# Nanobody substitutions against a Bacillus DUF2508 domain-containing protein

Target, a DUF2508 domain-containing protein from Bacillus: MDIVDKLSFIETQLDDAAKKHKEAEERALGVANYSDYMYHKGHKEAFKGSLMLIRDLQLQVLLNDKN

Starting nanobody: EVQLVESGGGLVQPGGSLRLSCAASGFTDSIVIIGWFRQAPGQEREFVALIYSRDGELDYEDSAKGRFTISRDNAKNTVYLQMNSLKPEDTGVYFCAALGPKVRPSDDQVYWGQGTQVTVSS

The predicted pose of the binder on its target:
Amino acid sequence: MDIVDKLSFIETQLDDAAKKHKEAEERALGVANYSDYMYHKGHKEAFKGSLMLIRDLQLQVLLNDKN
Amino acid sequence: EVQLVESGGGLVQPGGSLRLSCAASGFTDSIVIIGWFRQAPGQEREFVALIYSRDGELDYEDSAKGRFTISRDNAKNTVYLQMNSLKPEDTGVYFCAALGPKVRPSDDQVYWGQGTQVTVSS
Repeated sequence: MDIVDKLSFIETQLDDAAKKHKEAEERALGVANYSDYMYHKGHKEAFKGSLMLIRDLQLQVLLNDKN
Repeated sequence: EVQLVESGGGLVQPGGSLRLSCAASGFTDSIVIIGWFRQAPGQEREFVALIYSRDGELDYEDSAKGRFTISRDNAKNTVYLQMNSLKPEDTGVYFCAALGPKVRPSDDQVYWGQGTQVTVSS
């Protein structure tokens, strides 16, 4: 699997994880479960931070191409 | 195979505006990111703005933020860069570029257009 394919796969996994936690965060808030709300909010934000790092690598692939 | 063709460059006064277009053709449904880069004479290519295809998220180089807007018309397979409040330091050749996985083993993964000249001068 080429580097572009590997980065795209990881991007997908991180985005999916962030979305799952976002949905759980919203459900927890809707029933005033603030402990679960904080837990899911924290995980969502961590996955979004990791997604940004993968996207920086995708940008570097373009910038480092000599074509 | 993906092909990218830029248009819309030209000569403009400081404070002016230009809209660049990038027409994409070929196997465009595999594109992961697409965006704009620029290169001044004797300088390395610089990131300007891009779109992540998965979620439509946008990213801008710091100096472009607030002045430039990247957008996409999926029906036309065209990406735009609206450049406002142009400055002399924005002068350069603007390239459209895209990143995508190989569809066939012989395919490239990085695609560049020919470039369009933007000159900001009084």

All structures and binding effects described here were predicted by a model, so experiments might show something different.

## 1. Ala97Ile

Ala97Ile, in the binder's CDR3 (numbered sequentially along the chain), left predicted binding essentially unchanged. Alanine had only grazed target Leu62, whereas the larger isoleucine rested against it. Meanwhile, binder Leu50 lost its packing against target Leu59, which may have offset the gain. The starting nanobody remained the working design.

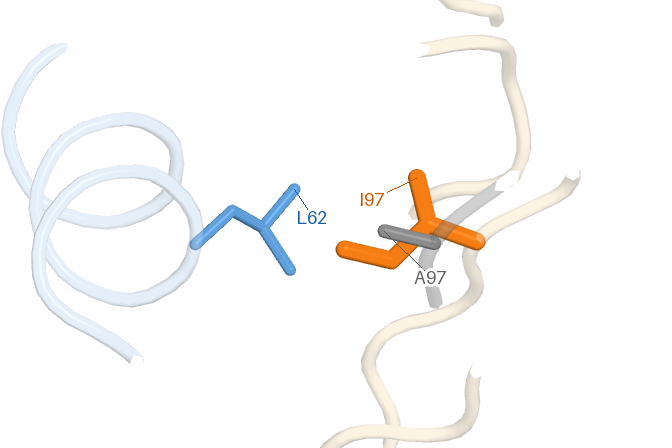
Ala97Ile beside target Leu62, with the old side chain in gray, the new one in orange and the target in blue. Dashes in these pictures mark polar contacts in a single prediction; only those that persist from model to model count as bonds in the text.

## 2. Leu99His and Lys102Glu

With Leu99His and Lys102Glu together in CDR3, computed binding went down sharply, and both were discarded. Leu99 had nestled among target Val4, Gln58, Val61 and Leu62, while Lys102 had formed a salt bridge with target Asp2. The variant could not be placed reliably. A polar ring in a mostly hydrophobic patch, an acid facing another acid, or both could have been responsible.

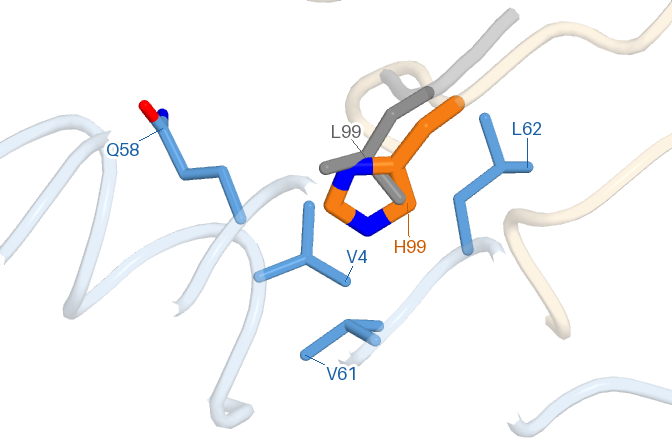
Leu99His among target Val4, Gln58, Val61 and Leu62.

## 3. Tyr52Asp

The CDR2 substitution Tyr52Asp was predicted to bind far worse. Tyrosine had lain against target Arg55, and no dependable pose emerged without it. Although aspartate can pair with arginine, its charge apparently could not replace the ring's reach and broad surface. Tyr52 stayed.

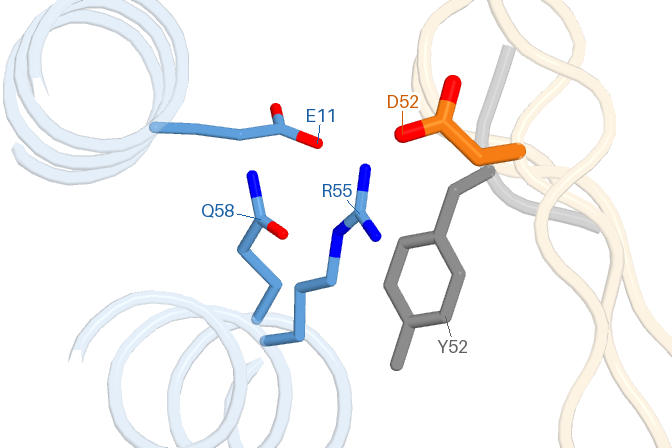
Tyr52Asp laid onto the earlier pose, near target Glu11, Arg55 and Gln58.

## 4. Lys102Arg

Computed binding held about level with Lys102Arg in CDR3. Arginine preserved the salt bridge to target Asp2, though not lysine's packing against it, suggesting that positive charge mattered more here than exact shape. The working design kept lysine.

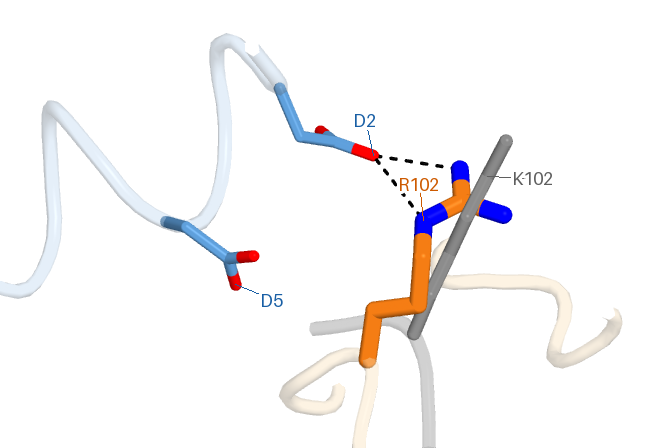
Lys102Arg with target Asp2 and Asp5.

## 5. Leu50Asp

The modelled interface deteriorated severely with Leu50Asp in CDR2. Leucine had made a hydrophobic contact with target Leu59, while the variant's position on the target was uncertain. Burying a charge against a nonpolar side chain is costly, which probably explained the result. Leu50 was retained.

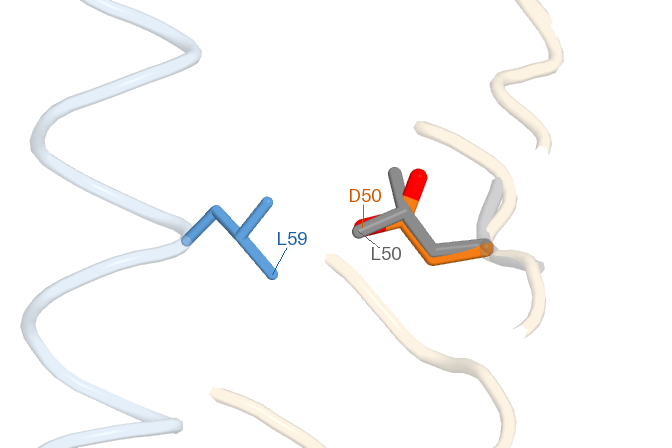
Leu50Asp superimposed on the earlier pose, beside target Leu59.

## 6. Arg54Leu

Predicted binding improved with Arg54Leu in CDR2, which entered the working design. Arginine had touched target Thr12 and formed salt bridges with Asp15 and Asp16, but it also sat near the target's positively charged Lys19. Leucine instead leaned on target Glu11 and Asp15. Relief from that repulsion may have outweighed the lost salt bridges in this design.

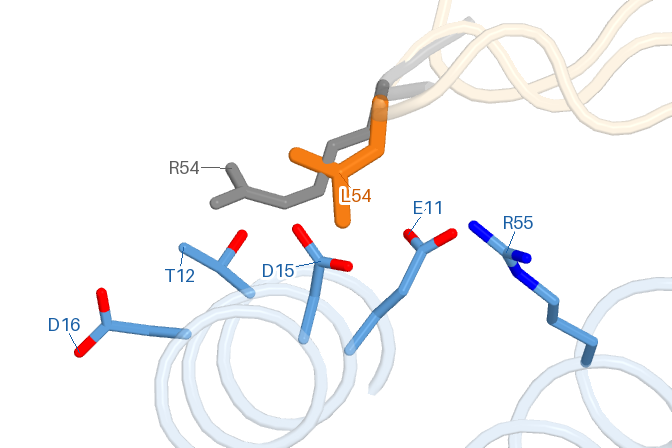
Arg54Leu near target Glu11, Thr12, Asp15, Asp16 and Arg55.

## 7. Glu57Gln

Glu57Gln in CDR2 made no appreciable difference to predicted binding and was not adopted. Both side chains merely brushed target Arg55, so the glutamate's charge probably contributed little.

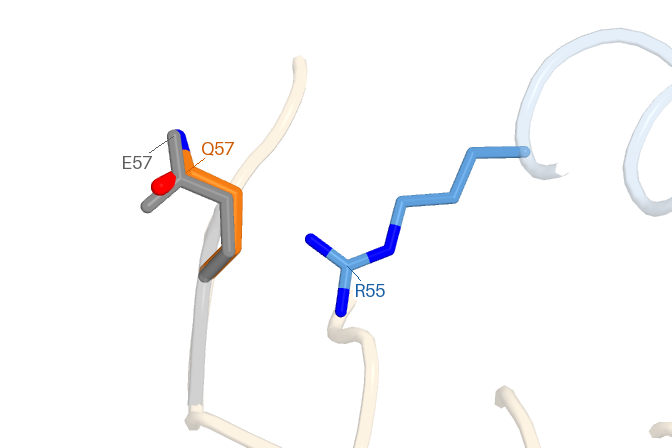
Glu57Gln beside target Arg55.

## 8. Leu54Tyr

The design carrying Leu54Tyr in CDR2 was predicted to bind much worse. Leucine had fitted against target Glu11 and Asp15, but tyrosine yielded no trustworthy arrangement of the complex. A rigid aromatic ring may have been too bulky for the site. Leucine remained.

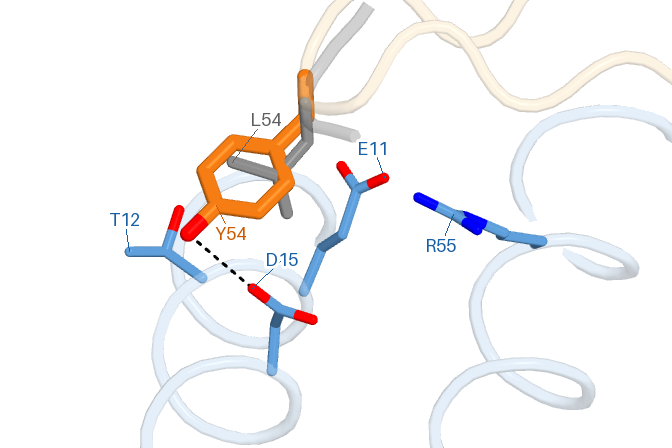
Leu54Tyr with target Glu11, Thr12, Asp15 and Arg55.

## 9. Asp55Lys and Leu99Phe

Combining Asp55Lys in CDR2 with Leu99Phe in CDR3 greatly reduced predicted binding, and neither was kept. Binder Asp55 had formed a salt bridge with target Arg55, and Leu99 had contacted target Val4, Gln58 and Leu62. The new contacts could not be assigned with confidence. Lysine may have repelled the arginine, or phenylalanine may have crowded the hydrophobic patch; their effects could not be separated.

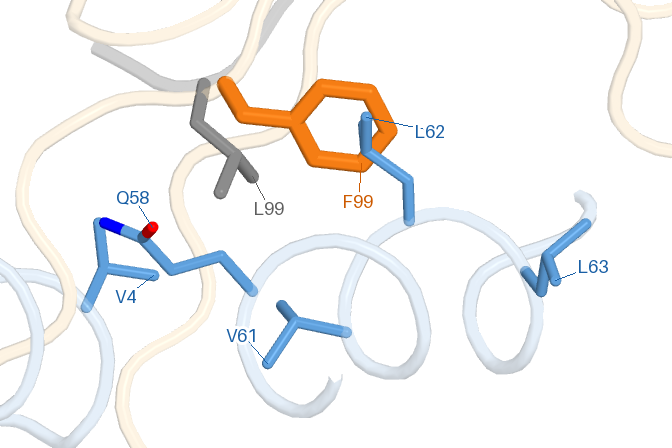
Leu99Phe laid onto the earlier pose, among target Val4, Gln58, Val61, Leu62 and Leu63.

## 10. Asp55Leu

Computed binding fell steeply with Asp55Leu alone. This CDR2 substitution removed a negative charge near target Asp15, but also the salt bridge to target Arg55, and left no reliable pose. The bridge appeared to be worth more than the repulsion cost, and aspartate stayed.

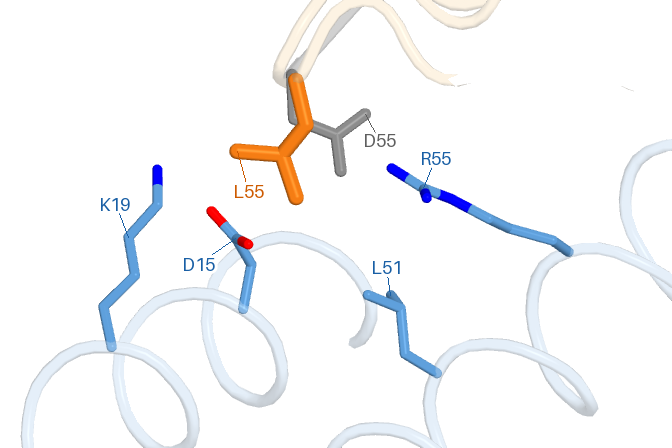
Asp55Leu overlaid on the earlier pose, with target Asp15, Lys19, Leu51 and Arg55.

## 11. Val32His and Leu54Trp

When Val32His in CDR1 was paired with Leu54Trp in CDR2, the modelled interface deteriorated markedly. Valine had only skimmed target Ser8, Glu11 and Gln58, whereas histidine hydrogen-bonded to target Asp5 and Ser8. Tryptophan exchanged leucine's contacts with target Glu11 and Asp15 for one with Thr12. The large ring may have fitted poorly, though neither substitution was tested alone. Despite the added hydrogen bonds, both were dropped.

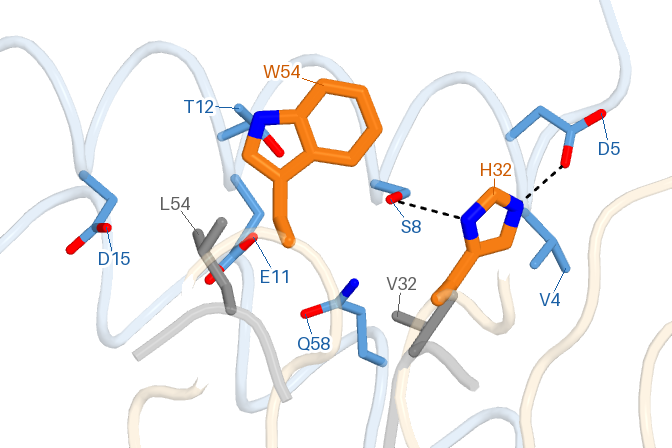
Val32His and Leu54Trp with target residues including Asp5, Ser8, Glu11, Thr12 and Asp15.

## 12. Tyr52Met and Leu54Tyr

The CDR2 pair Tyr52Met and Leu54Tyr was predicted to bind far worse and was set aside. Tyr52 had rested on target Arg55, and Leu54 on target Glu11 and Asp15; their replacements gave no credible placement. Since Leu54Tyr had already been very damaging alone, this design revealed little about methionine.

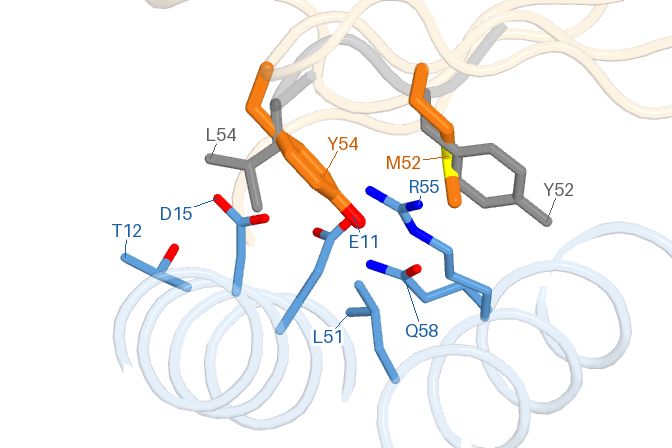
Tyr52Met and Leu54Tyr laid onto the earlier pose, near target residues including Glu11, Asp15 and Arg55.

## 13. Pro101Thr

Computed binding went up with Pro101Thr in CDR3, and it joined the working design. Proline had scarcely reached target Asp5, whereas threonine settled against it, and binder Leu99 regained contact with target Val61. A small polar side chain plausibly suited the acidic neighbour, and removing proline's backbone constraint may have let the loop sit better.

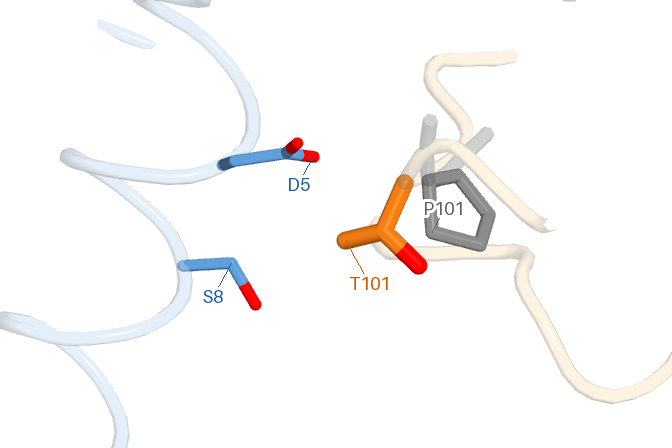
Pro101Thr beside target Asp5 and Ser8.

## 14. Leu50Glu

Leu50Glu in CDR2 drastically reduced predicted binding and was rejected. Leucine now made only slight contact with target Leu59, yet the glutamate variant could not be positioned with any certainty. As with aspartate, the likely problem was an acid facing a hydrophobic surface.

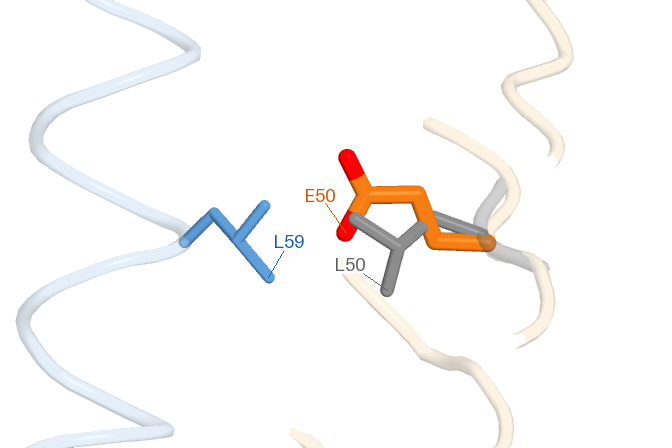
Leu50Glu superimposed on the earlier pose, beside target Leu59.

## 15. Leu54Tyr

Tried with Thr101 in place, Leu54Tyr again sent computed binding far down. Tyrosine kept leucine's contacts with target Glu11 and Asp15, reached Thr12 and hydrogen-bonded to Asp15. Elsewhere, however, binder Lys102 lost its salt bridge to target Asp2, and binder Gln109 its hydrogen bond to target Asp5. Accommodating the ring in CDR2 may therefore have disturbed CDR3. The working design was left as it was.

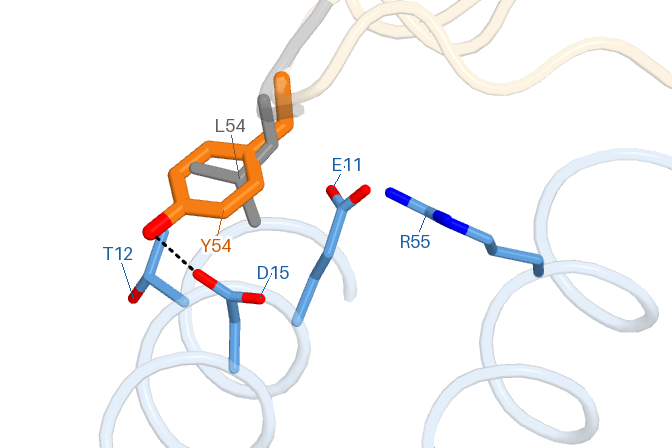
Leu54Tyr near target Glu11, Thr12, Asp15 and Arg55.

## 16. Leu54Arg and Val110Lys

The modelled interface improved with Leu54Arg in CDR2 and Val110Lys in CDR3, and both were carried forward. The restored arginine touched target Glu11, hydrogen-bonded to Thr12 and regained its salt bridges with Asp15 and Asp16, still close to Lys19. Val110 had contacted target Leu62 and Asp65. Lysine lay against Asp65 alone, complementary in charge but without a salt bridge.

Elsewhere, binder Tyr52 gained a hydrogen bond to the backbone of target Arg55, and binder Trp112 gained one to target Asp65, while Thr101 lost its packing against target Asp5. Because leucine had earlier outperformed arginine, Lys110 may have driven the gain, but no design isolated it.

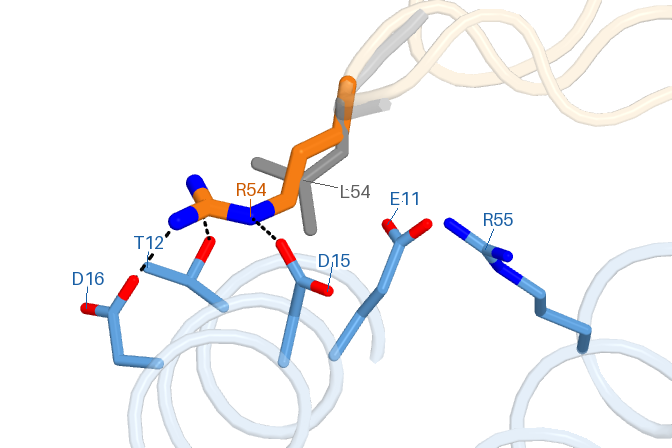
Leu54Arg with target Glu11, Thr12, Asp15, Asp16 and Arg55.

## 17. Ile33Leu

Predicted binding was about the same after Ile33Leu in CDR1. Isoleucine had touched target Gln58 and Leu62, and leucine kept only Gln58, while binder Glu44 picked up a contact with target Asn67. These small shifts may have balanced out. Isoleucine was retained.

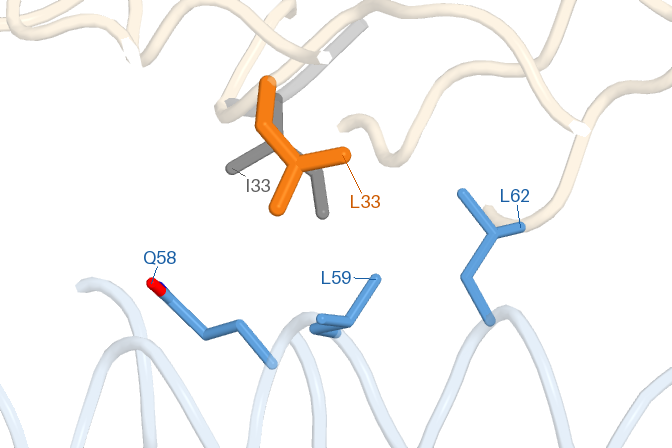
Ile33Leu near target Gln58, Leu59 and Leu62.

## The final design and what the predictions favored

Design 16 was the best overall: EVQLVESGGGLVQPGGSLRLSCAASGFTDSIVIIGWFRQAPGQEREFVALIYSRDGELDYEDSAKGRFTISRDNAKNTVYLQMNSLKPEDTGVYFCAALGTKVRPSDDQKYWGQGTQVTVSS

With position 54 back to arginine, it differed from the start only by Pro101Thr and Val110Lys. It was predicted to bind far better than the starting nanobody, with moderate confidence in the modelled interface.

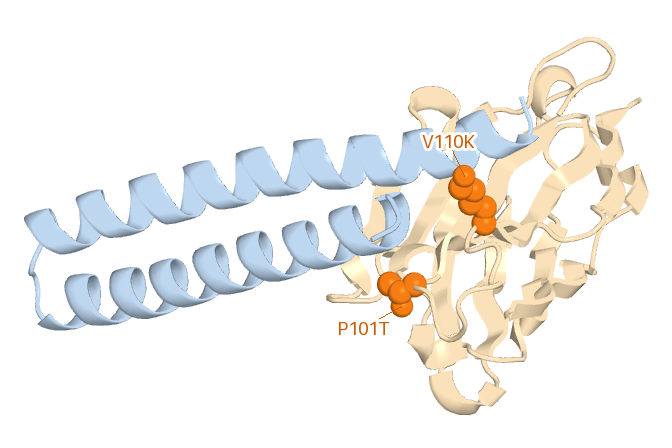
The final complex, with the target in pale blue, the binder in pale orange and the side chains that differ from the start as orange spheres.

The predictions favored a hydrophobic centre, with binder Ile33, Phe37, Phe47, Leu50, Ala97, Leu99 and Trp112 covering target Val4, Leu59, Leu62 and Leu63. Aliphatic exchanges at binder positions 33 and 97 were tolerated, but acids at 50 were strongly disfavored. Around this centre, they favored binder Tyr52 and Asp55 against target Arg55, and a positive side chain at 102 facing target Asp2. Threonine was preferred to proline at 101, and lysine at 110, near target Asp65, was favored in combination with Arg54.

Binder position 54 accommodated leucine or arginine, whereas every design with an aromatic ring there was predicted to bind far worse. The predictions also argued against replacing Tyr52 with aspartate or giving up the acid at 55. Replacing Leu99 looked risky too, although it was only ever changed alongside another residue.